A tryptophan sits on one of the helices of our target, a YqcC family protein from the Alteromonas/Salinimonas group. The site around it combines aromatic and polar helical side chains, a proline-rich loop and an acidic tail. Our binder is an antibody Fv. Every structure and binding effect here is computed, and none is measured.

The target sequence: MIDASTLADQLDAIERYLKTHQLWSTDTPEPAALASTKPFAVDTLTFEQWLQFLFLPKARQYALQHGCLPPGMSIAPMAKEVYQHQHSELIHKLLVLDHYSAREVTDD

The starting design: VH: EVQLQQSGGELAKPGASVKMSCKSSGYTFTKRNMHWAKQAAGAGLEWIGYIDPEIDYTAYNAAFKGKATLAADKSSSTAYMAAAALTSEDSAVYYCARLRRHALDYWGQGTTLTVSS VL: DVLMTQAPLTLPVSLGDQASISCRSSQAVEFQGWMSLLEWYLQKPGQSPALLIYKASDRASGVPDRFSGSGSGTDFTLKISRVEAEDLGVYYCFQNLELPPTFGGGTKLEIK

The predicted pose of the binder on its target:
């Protein structure tokens, strides 16, 4: 059902949302911040920095490489914690990704 | 039933090129990436690269850039690996394997390449 | 490249023994602590590799439950609760999260 081109479109939509709602940074974080081992790099990055610099690049690479999202993703709960009642469209897009991640890639 | 049928063994001279095939059946060829791996005699497995046959996108292990070329023919559901400028270090069994569900779930039987002097 | 180190290189056993094979990666093979993308393959003598375990602990279809995978981050283990003759061969761990995907060096399970 879901394929790499469909996943790329959804990741592009998230990127567009970040850029059009002032959540996209022009400054790249220090390498040490990007090397965080904490969930969502919560010790070194804002949530939107994590989306921009860690999640989106890795998800794109993975989707190209595997034709699916990394298994066991759980991003929407953190987004709800961070944004509460703001950015509901972004939270919904992340929930859709979590849903696709929870579904095993089905047969052809 | 999913099958990956690889072409027969090859004997080649140093400096030559070879092209081996991996014919798939039992699934939609273009929906899954095809990976290739090398196993020299008495050695472990080494990842070569993959091809997305839908869009002809390839990615290679740096150790095999310039050595291996991956291709796909949608009409015959066949993936190909060519190897150029052969040396004795290229003598190995070469496998194709389908990526599905985060794993290489089906492997071909292997193609043995022997590079002589 | 992510280096995958297996131990032991050769594991002699008697039939019915428990066997334990280690795989260590030079960096975590998981994103954000989500499921580890670590696979185990068995290559029986004269055969192609075959998938045993994916996502560190999930058994592939048809794989007996005497095989179990565990671990996370950088340290992974494959256990065989009671070795049978059909289990002999070379076991490889594999990561396909970071490019290039990489195999471990292999562990040969053989009869004493």
């Amino acid at each position: 059902m879901i394929d790499a081109s469909t996943l790329a479109d959804q990741l592009d939509a998230i990127e567009r949302y970040l850029k059009t709602h002032q959540l996209w940074s022009t400054d790249t974080p220090e390498p040490a911040a990007l090397a965080s081992t904490k969930p969502f790099a919560v010790d070194t990055l804002t949530f939107e920095q994590w989306l921009q610099f860690l999640f989106l690049p890795k998800a794109r690479q993975y989707a190209l490489q595997h034709g699916c999202l990394p298994p066991g993703m759980s991003i929407a709960p953190m987004a709800k914690e961070v944004y509460q009642h703001q950015h509901s469209e972004l939270i919904h897009k992340l929930l859709v990704l979590d849903h696709y991640s929870a579904r095993e890639v089905t047969d052809d | 039933e999913v099958q990956l049928q690889q072409s027969g063994g090859e004997l080649a001279k140093p400096g030559a090129s070879v092209k081996m095939s991996c014919k798939s059946s039992g699934y939609t060829f273009t929906k899954r990436n095809m990976h290739w791996a090398k196993q020299a005699a008495g050695a472990g497995l080494e990842w070569i690269g993959y091809i997305d046959p839908e869009i002809d996108y390839t990615a290679y292990n740096a150790a095999f850039k310039g050595k291996a070329t991956l291709a796909a023919d949608k009409s015959s559901s066949t993936a190909y690996m060519a190897a150029a400028a052969l040396t004795s270090e290229d003598s190995a069994v070469y496998y194709c394997a389908r990526l599905r569900r985060h794993a290489l779930d089906y492997w071909g039987q292997g193609t043995t390449l022997t590079v002589s002097s | 490249d992510v280096l995958m180190t297996q131990a032991p290189l050769t594991l002699p056993v008697s039939l019915g023994d428990q066997a334990s094979i280690s795989c260590r990666s030079s960096q975590a093979v998981e994103f954000q602590g989500w499921m580890s993308l670590l696979e185990w393959y068995l290559q029986k003598p004269g055969q192609s590799p075959a998938l045993l375990i994916y996502k560190a602990s999930d058994r592939a279809s048809g794989v007996p439950d005497r095989f179990s995978g565990s671990g996370s981050g950088t340290d992974f283990t494959l256990k065989i609760s009671r070795v049978e003759a059909e289990d002999l061969g070379v076991y490889y761990c594999f990561q396909n999260l970071e490019l290039p995907p990489t195999f471990g060096g292999g562990t040969k399970l053989e009869i004493k």

Numbering runs sequentially along each chain. Binder residues are marked VH or VL, and all others are the target's. Each design is compared with the parent sequence, the best so far.

Problem: VH Arg101, in CDR-H3, hydrogen-bonds to the backbone of target Val105. How does glycine in place of VH Arg101 alter the interaction?

Solution: The predicted interaction is diminished, and the parent sequence stays. The complex cannot be modelled reliably, so lost contact and added loop flexibility are only possible explanations.

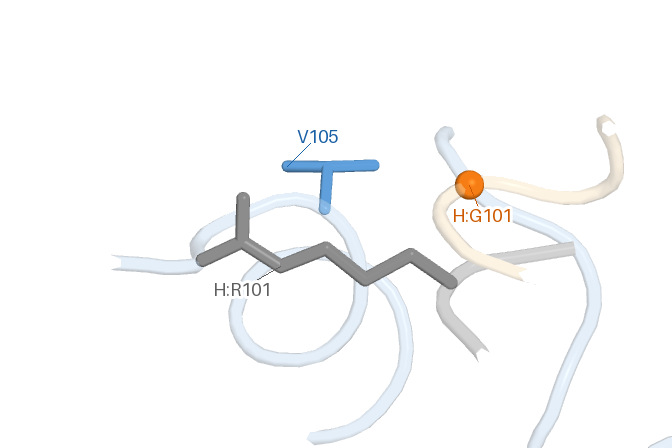
Glycine in place of VH Arg101 near target Val105, with the old side chain gray, the new residue orange and the target blue. Each close-up shows one of several predicted models, with close polar atoms joined by dashes; the text goes by what most predictions agree on, which may be fewer bonds.

Problem: VH His102 hydrogen-bonds to Tyr62 and rests against it and Pro71. VL Trp34, in CDR-L1, covers Phe40, Trp50 and Gly72 through Ile75. What are aspartate in place of VH His102 and tyrosine in place of VL Trp34 likely to do to binding?

Solution: Likely diminish it greatly, so both are dropped. No dependable structure emerges. Either a charge or a hydroxyl could sit poorly against these largely nonpolar surfaces, but we cannot separate the two mutations.

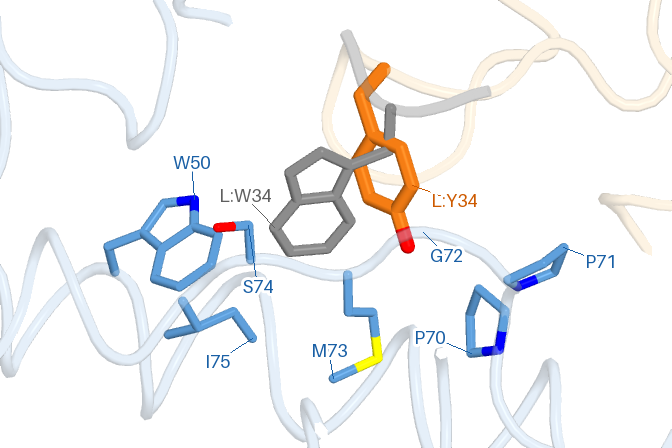
Tyrosine in place of VL Trp34, with target Trp50 and Pro70 through Ile75.

Problem: VL Trp34 still covers that patch. True or false: with phenylalanine in place of VL Trp34, the design binds less tightly than the parent sequence?

Solution: False; it is predicted to bind more tightly and becomes the parent sequence. The smaller ring keeps every partner except Trp50, while VL Phe31 gains Ala59 and Tyr62. Less bulk may let the loop settle more closely.

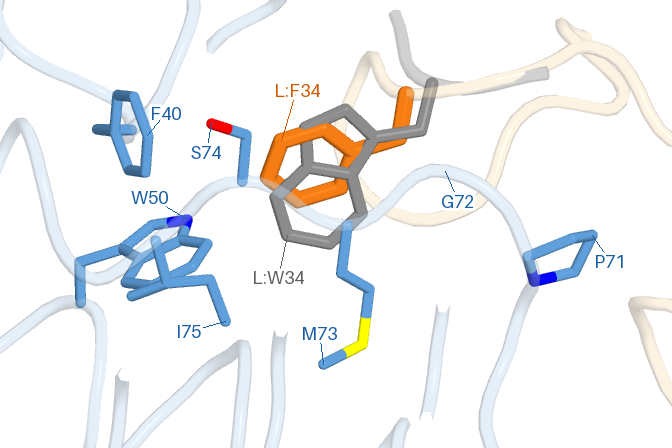
Phenylalanine in place of VL Trp34, with target Phe40, Trp50 and Pro71 through Ile75.

Problem: VL Asn96, in CDR-L3, hydrogen-bonds to Gln65 and His66 through both backbone and side chain. How does serine in place of VL Asn96 alter the interaction?

Solution: The predicted interaction is greatly diminished, and we keep asparagine. The binding geometry is uncertain, but serine may be too short to reproduce the amide's hydrogen bonds.

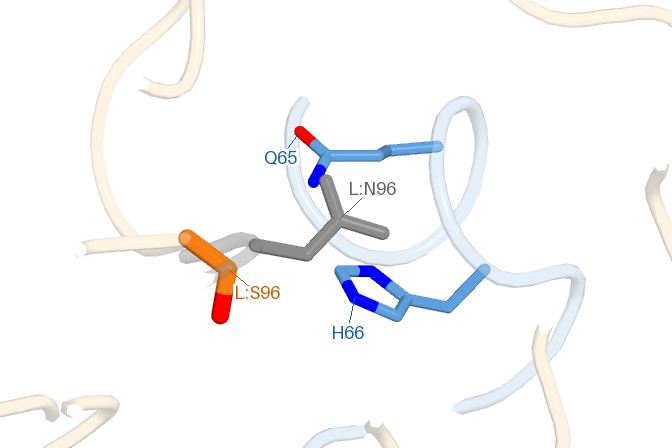
Serine in place of VL Asn96, with target Gln65 and His66.

Problem: VH Arg32, in CDR-H1, only grazes Val105, Asp107 and Asp108, while VH Leu99 leans on His66. What are glycine in place of VH Arg32 and valine in place of VH Leu99 likely to do?

Solution: Likely weaken binding sharply, and neither is kept. Without a trustworthy model, we can only suspect the loss of positive charge near the acidic tail, a shorter reach toward His66, or both.

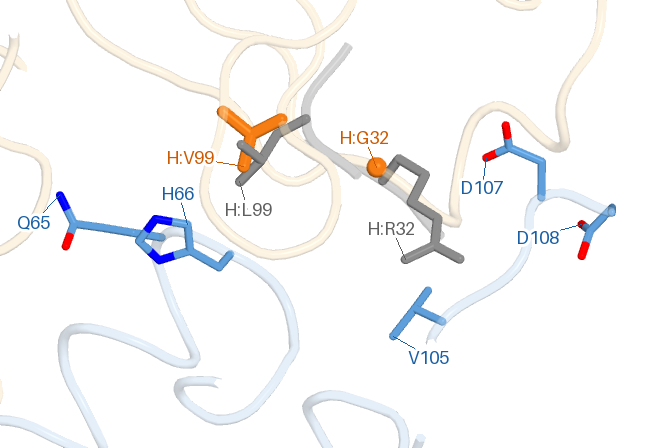
Glycine in place of VH Arg32 and valine in place of VH Leu99, with target Gln65, His66, Val105, Asp107 and Asp108.

Problem: VL Gln32, in CDR-L1, hydrogen-bonds to Trp50 and touches it and Leu54. True or false: leucine in place of VL Gln32 loosens binding?

Solution: False; predicted binding tightens, and this is our new parent sequence. Leucine contacts Trp50, Leu54, Phe55 and Lys58. Covering this oily helical face appears to be worth more than the hydrogen bond.

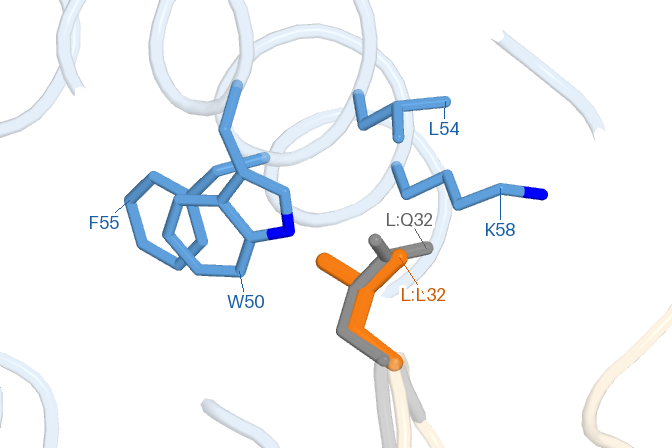
Leucine in place of VL Gln32, with target Trp50, Leu54, Phe55 and Lys58.

Problem: VH Arg101 now forms a salt bridge with Glu104. How does glycine in place of VH Arg101 alter the interaction in this setting?

Solution: The predicted interaction is greatly diminished, so the parent sequence stands. Glycine only skims Pro71, Glu104 and Val105. Besides the salt bridge, VL Asn96 loses its bonds to Gln65 and VL Phe34 loses Met73, suggesting a disturbance that spreads across the interface.

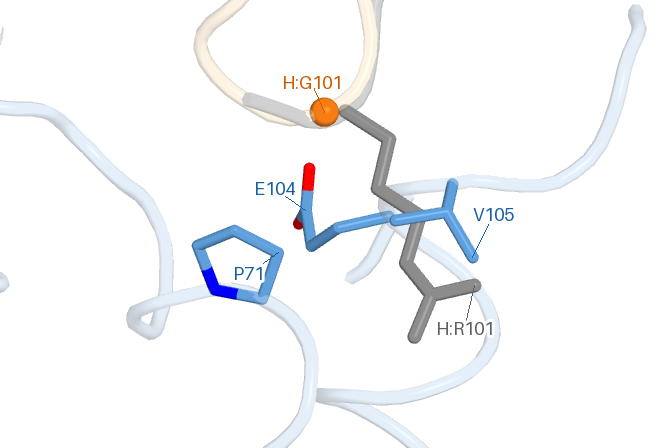
Glycine in place of VH Arg101, with the old binder laid onto the new pose, near target Pro71, Glu104 and Val105.

Problem: VL Met35, in CDR-L1, rests on Pro71. What is valine in place of VL Met35 likely to do to binding?

Solution: Likely nothing, and the parent sequence is unchanged. Valine also reaches Pro71, so a small nonpolar side chain seems sufficient.

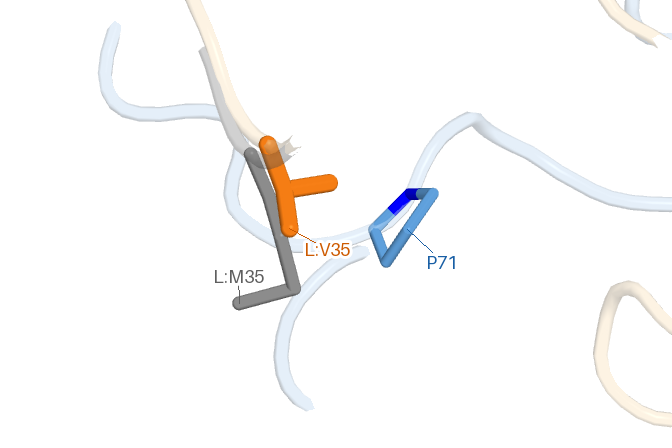
Valine in place of VL Met35, with target Pro71.

Problem: VH Arg101 still pairs with Glu104, and VL Met35 still touches Pro71. True or false: glycine in place of VH Arg101, together with valine in place of VL Met35, gives looser binding?

Solution: False; the pair is predicted to bind more tightly, and both mutations enter the parent sequence. Valine keeps Pro71, and glycine brushes His66, Cys68 and Val105. VH Arg98 gains a salt bridge with Asp107, and VL Asn96 a hydrogen bond to His66. Neither mutation helps alone, so perhaps together they let the loops reseat, though the contacts do not show why both are needed.

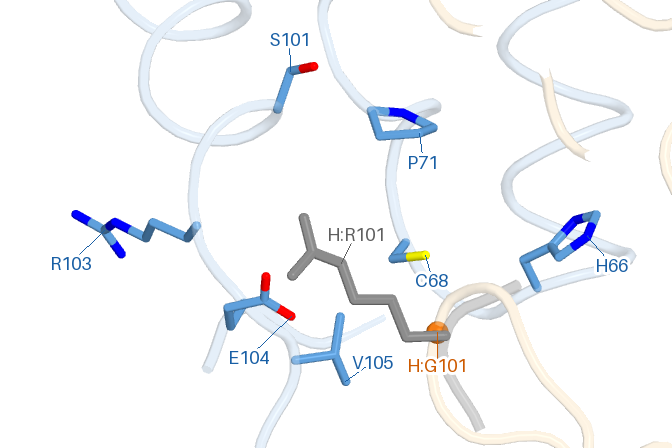
Glycine in place of VH Arg101, with target His66, Cys68, Pro71, Glu104 and Val105.

Problem: VH Tyr27, in CDR-H1, lies at the fringe of Asp107. VH Arg100, in CDR-H3, presses on Val105 and hydrogen-bonds to its backbone. How do glutamine in place of VH Tyr27 and proline in place of VH Arg100 alter the interaction?

Solution: The predicted interaction is much diminished, and both are discarded. Glutamine stays peripheral, and proline makes no lasting contact. VH Arg32, Arg98 and Leu99 lose their holds on Thr106, Asp107 and His66, respectively. Proline could distort the loop, but glutamine may share the blame.

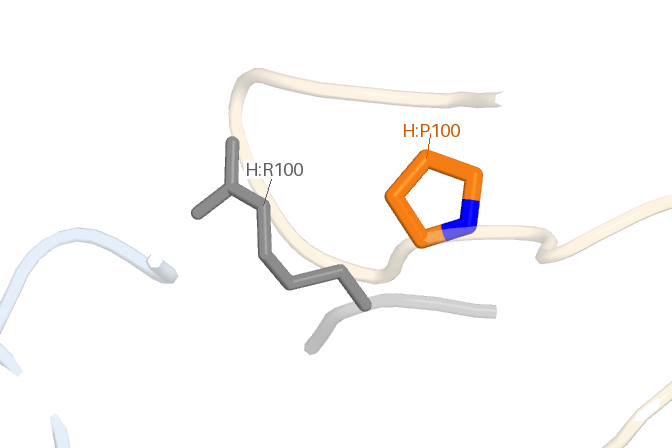
Proline in place of VH Arg100, with the old binder laid onto the new pose and no target residue near enough to draw.

Problem: VL Leu32 lies against Trp50, Leu54, Phe55 and Lys58. What is glutamine in place of VL Leu32 likely to do to binding?

Solution: Likely diminish it, so leucine stays. Glutamine recovers the hydrogen bond to Trp50 but gives up the other partners. The reversal supports our inference that nonpolar coverage matters more here.

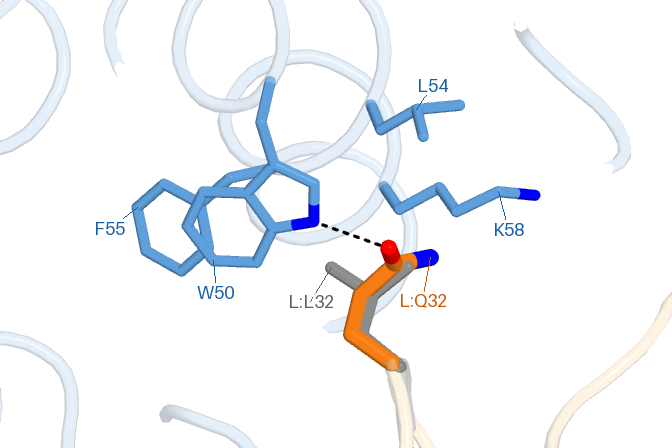
Glutamine in place of VL Leu32, with target Trp50, Leu54, Phe55 and Lys58.

Problem: VH His102, in CDR-H3, hydrogen-bonds to Tyr62 and nestles against it and Pro71. True or false: serine in place of VH His102 loosens binding?

Solution: True, it is predicted to bind less tightly, and histidine remains. Serine hardly reaches Tyr62 and His66, and hydrogen bonds from VH Asn33 to Leu64 and VL Asn96 to His66 disappear. Histidine probably suits this spot because its ring both fills space and hydrogen-bonds.

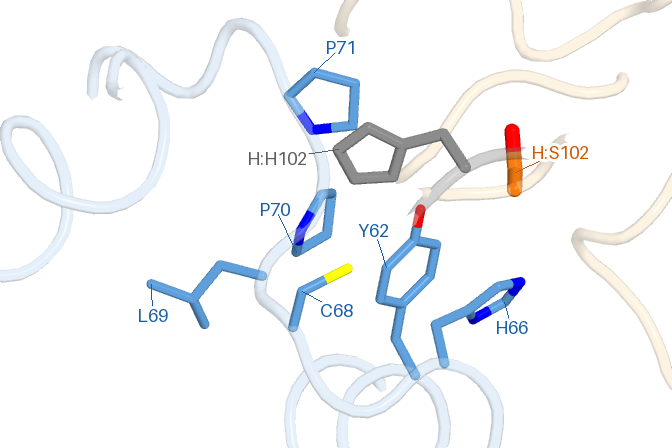
Serine in place of VH His102, with target Tyr62, His66 and Cys68 through Pro71.

Problem: VL Val35 touches Pro71. How does tryptophan in place of VL Val35 alter the interaction?

Solution: The predicted interaction is greatly diminished, and we keep valine. Tryptophan hydrogen-bonds to the Pro71 backbone and spreads over Pro71, Gly72 and Met73, but VL Phe34 loses Gly72, Met73 and Ser74. The large ring seems to crowd out its neighbor.

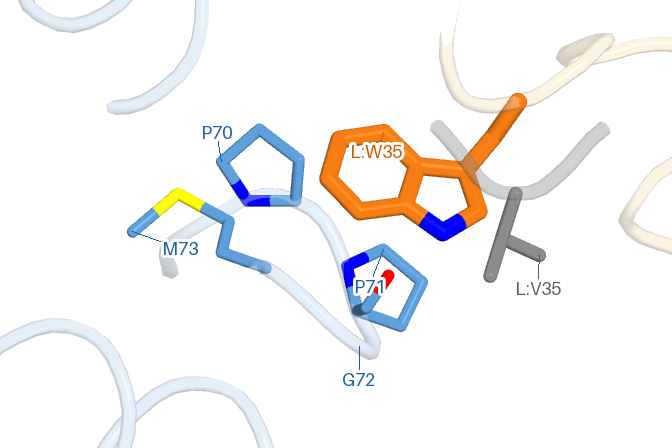
Tryptophan in place of VL Val35, with target Pro70 through Met73.

Problem: VH Tyr57, in CDR-H2, leans against Leu64. What is glutamine in place of VH Tyr57 likely to do to binding?

Solution: Likely nothing, and the parent sequence keeps tyrosine. Glutamine also meets Leu64, so this contact apparently needs no aromatic ring.

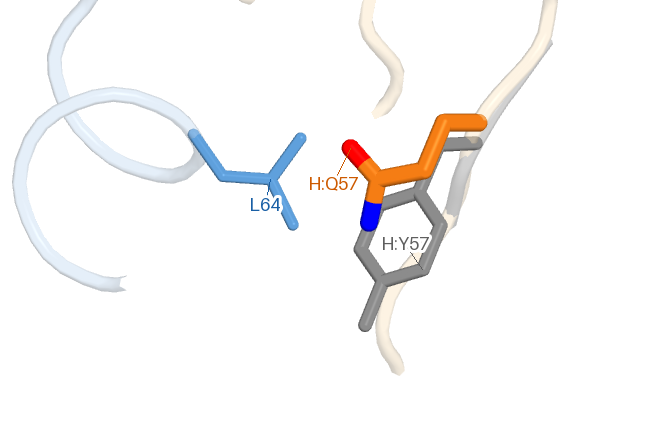
Glutamine in place of VH Tyr57, with target Leu64.

Problem: VH Arg98, at the base of CDR-H3, forms a salt bridge with Asp107. True or false: methionine in place of VH Arg98 loosens binding?

Solution: True, predicted binding is weaker, so arginine stays. Methionine finds no stable partner, and VH Arg100 loses its hydrogen bond to Val105. The positive charge probably helps hold the acidic tail in position.

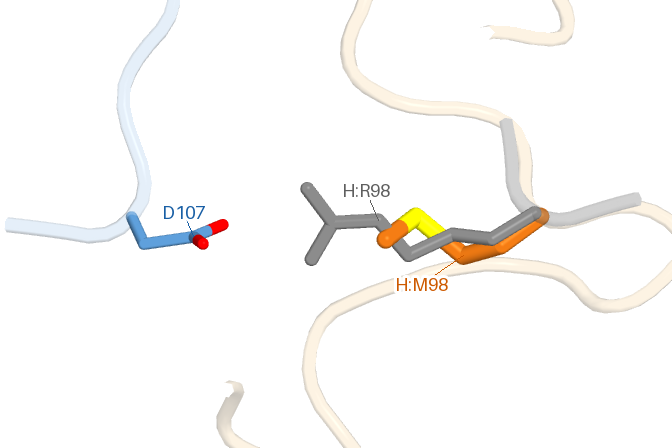
Methionine in place of VH Arg98, with target Asp107.

Problem: VH Arg100 contacts Val105 and hydrogen-bonds to its backbone, while VL Asn96 hydrogen-bonds to Gln65 and His66. How do tryptophan in place of VH Arg100 and aspartate in place of VL Asn96 alter the interaction?

Solution: The predicted interaction is greatly diminished, and neither is adopted. Tryptophan lies along Val105, Thr106 and Asp107 without the hydrogen bond. Aspartate keeps His66, but both it and VL Leu97 lose their backbone bonds to Gln65. Those losses may outweigh the added contact, though neither mutation can be singled out.

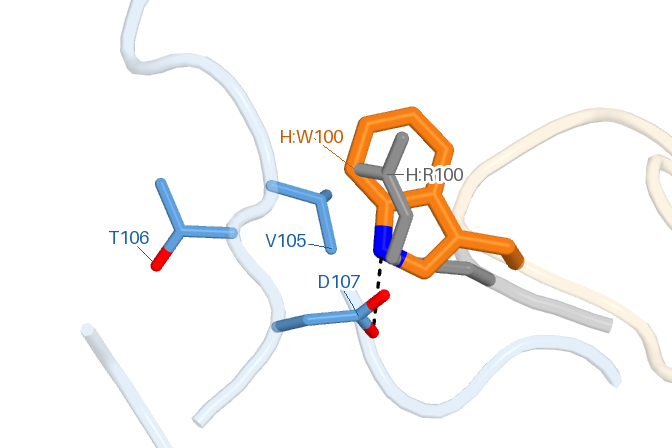
Tryptophan in place of VH Arg100, with target Val105, Thr106 and Asp107.

The best design overall carries glycine in place of VH Arg101, leucine in place of VL Gln32, phenylalanine in place of VL Trp34 and valine in place of VL Met35. It is predicted to bind far better than the starting design, with a confidently modelled interface.

Its sequence: VH: EVQLQQSGGELAKPGASVKMSCKSSGYTFTKRNMHWAKQAAGAGLEWIGYIDPEIDYTAYNAAFKGKATLAADKSSSTAYMAAAALTSEDSAVYYCARLRGHALDYWGQGTTLTVSS VL: DVLMTQAPLTLPVSLGDQASISCRSSQAVEFLGFVSLLEWYLQKPGQSPALLIYKASDRASGVPDRFSGSGSGTDFTLKISRVEAEDLGVYYCFQNLELPPTFGGGTKLEIK

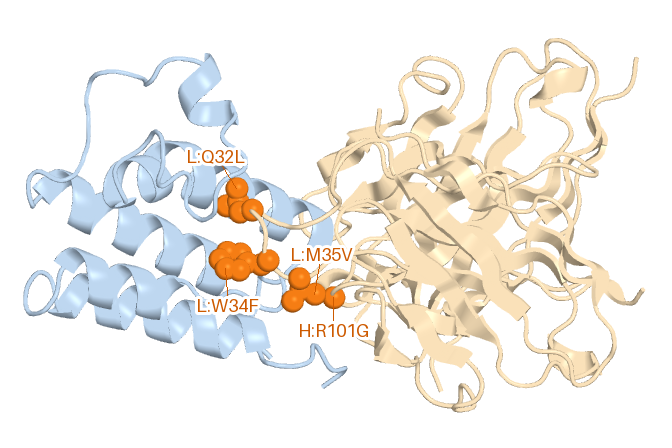
The whole final complex, target pale blue and binder pale orange, with side chains that differ from the start as orange spheres.

So what does this target want? The predictions favor nonpolar side chains of fitting size in CDR-L1: VL Leu32 on the Trp50 helix, VL Phe34 against Phe40 and Gly72 through Ile75, and VL Val35 on Pro71. In the middle of the site they favor hydrogen bonding, from VH His102 to Tyr62 and from VL Asn96 to Gln65 and His66. Toward the acidic tail they favor arginine, most clearly VH Arg98 paired with Asp107. VH Arg32 and Arg100 also hold the tail, though they are changed only alongside other mutations. VH position 57 accepts either tyrosine or glutamine.

The predictions argue against glutamine at VL position 32, tryptophan at VL position 35, serine at VH position 102 or VL position 96, and loss of the charge at VH position 98. They favor glycine at VH position 101 only in the company of VL Val35, so those two are best treated as a pair.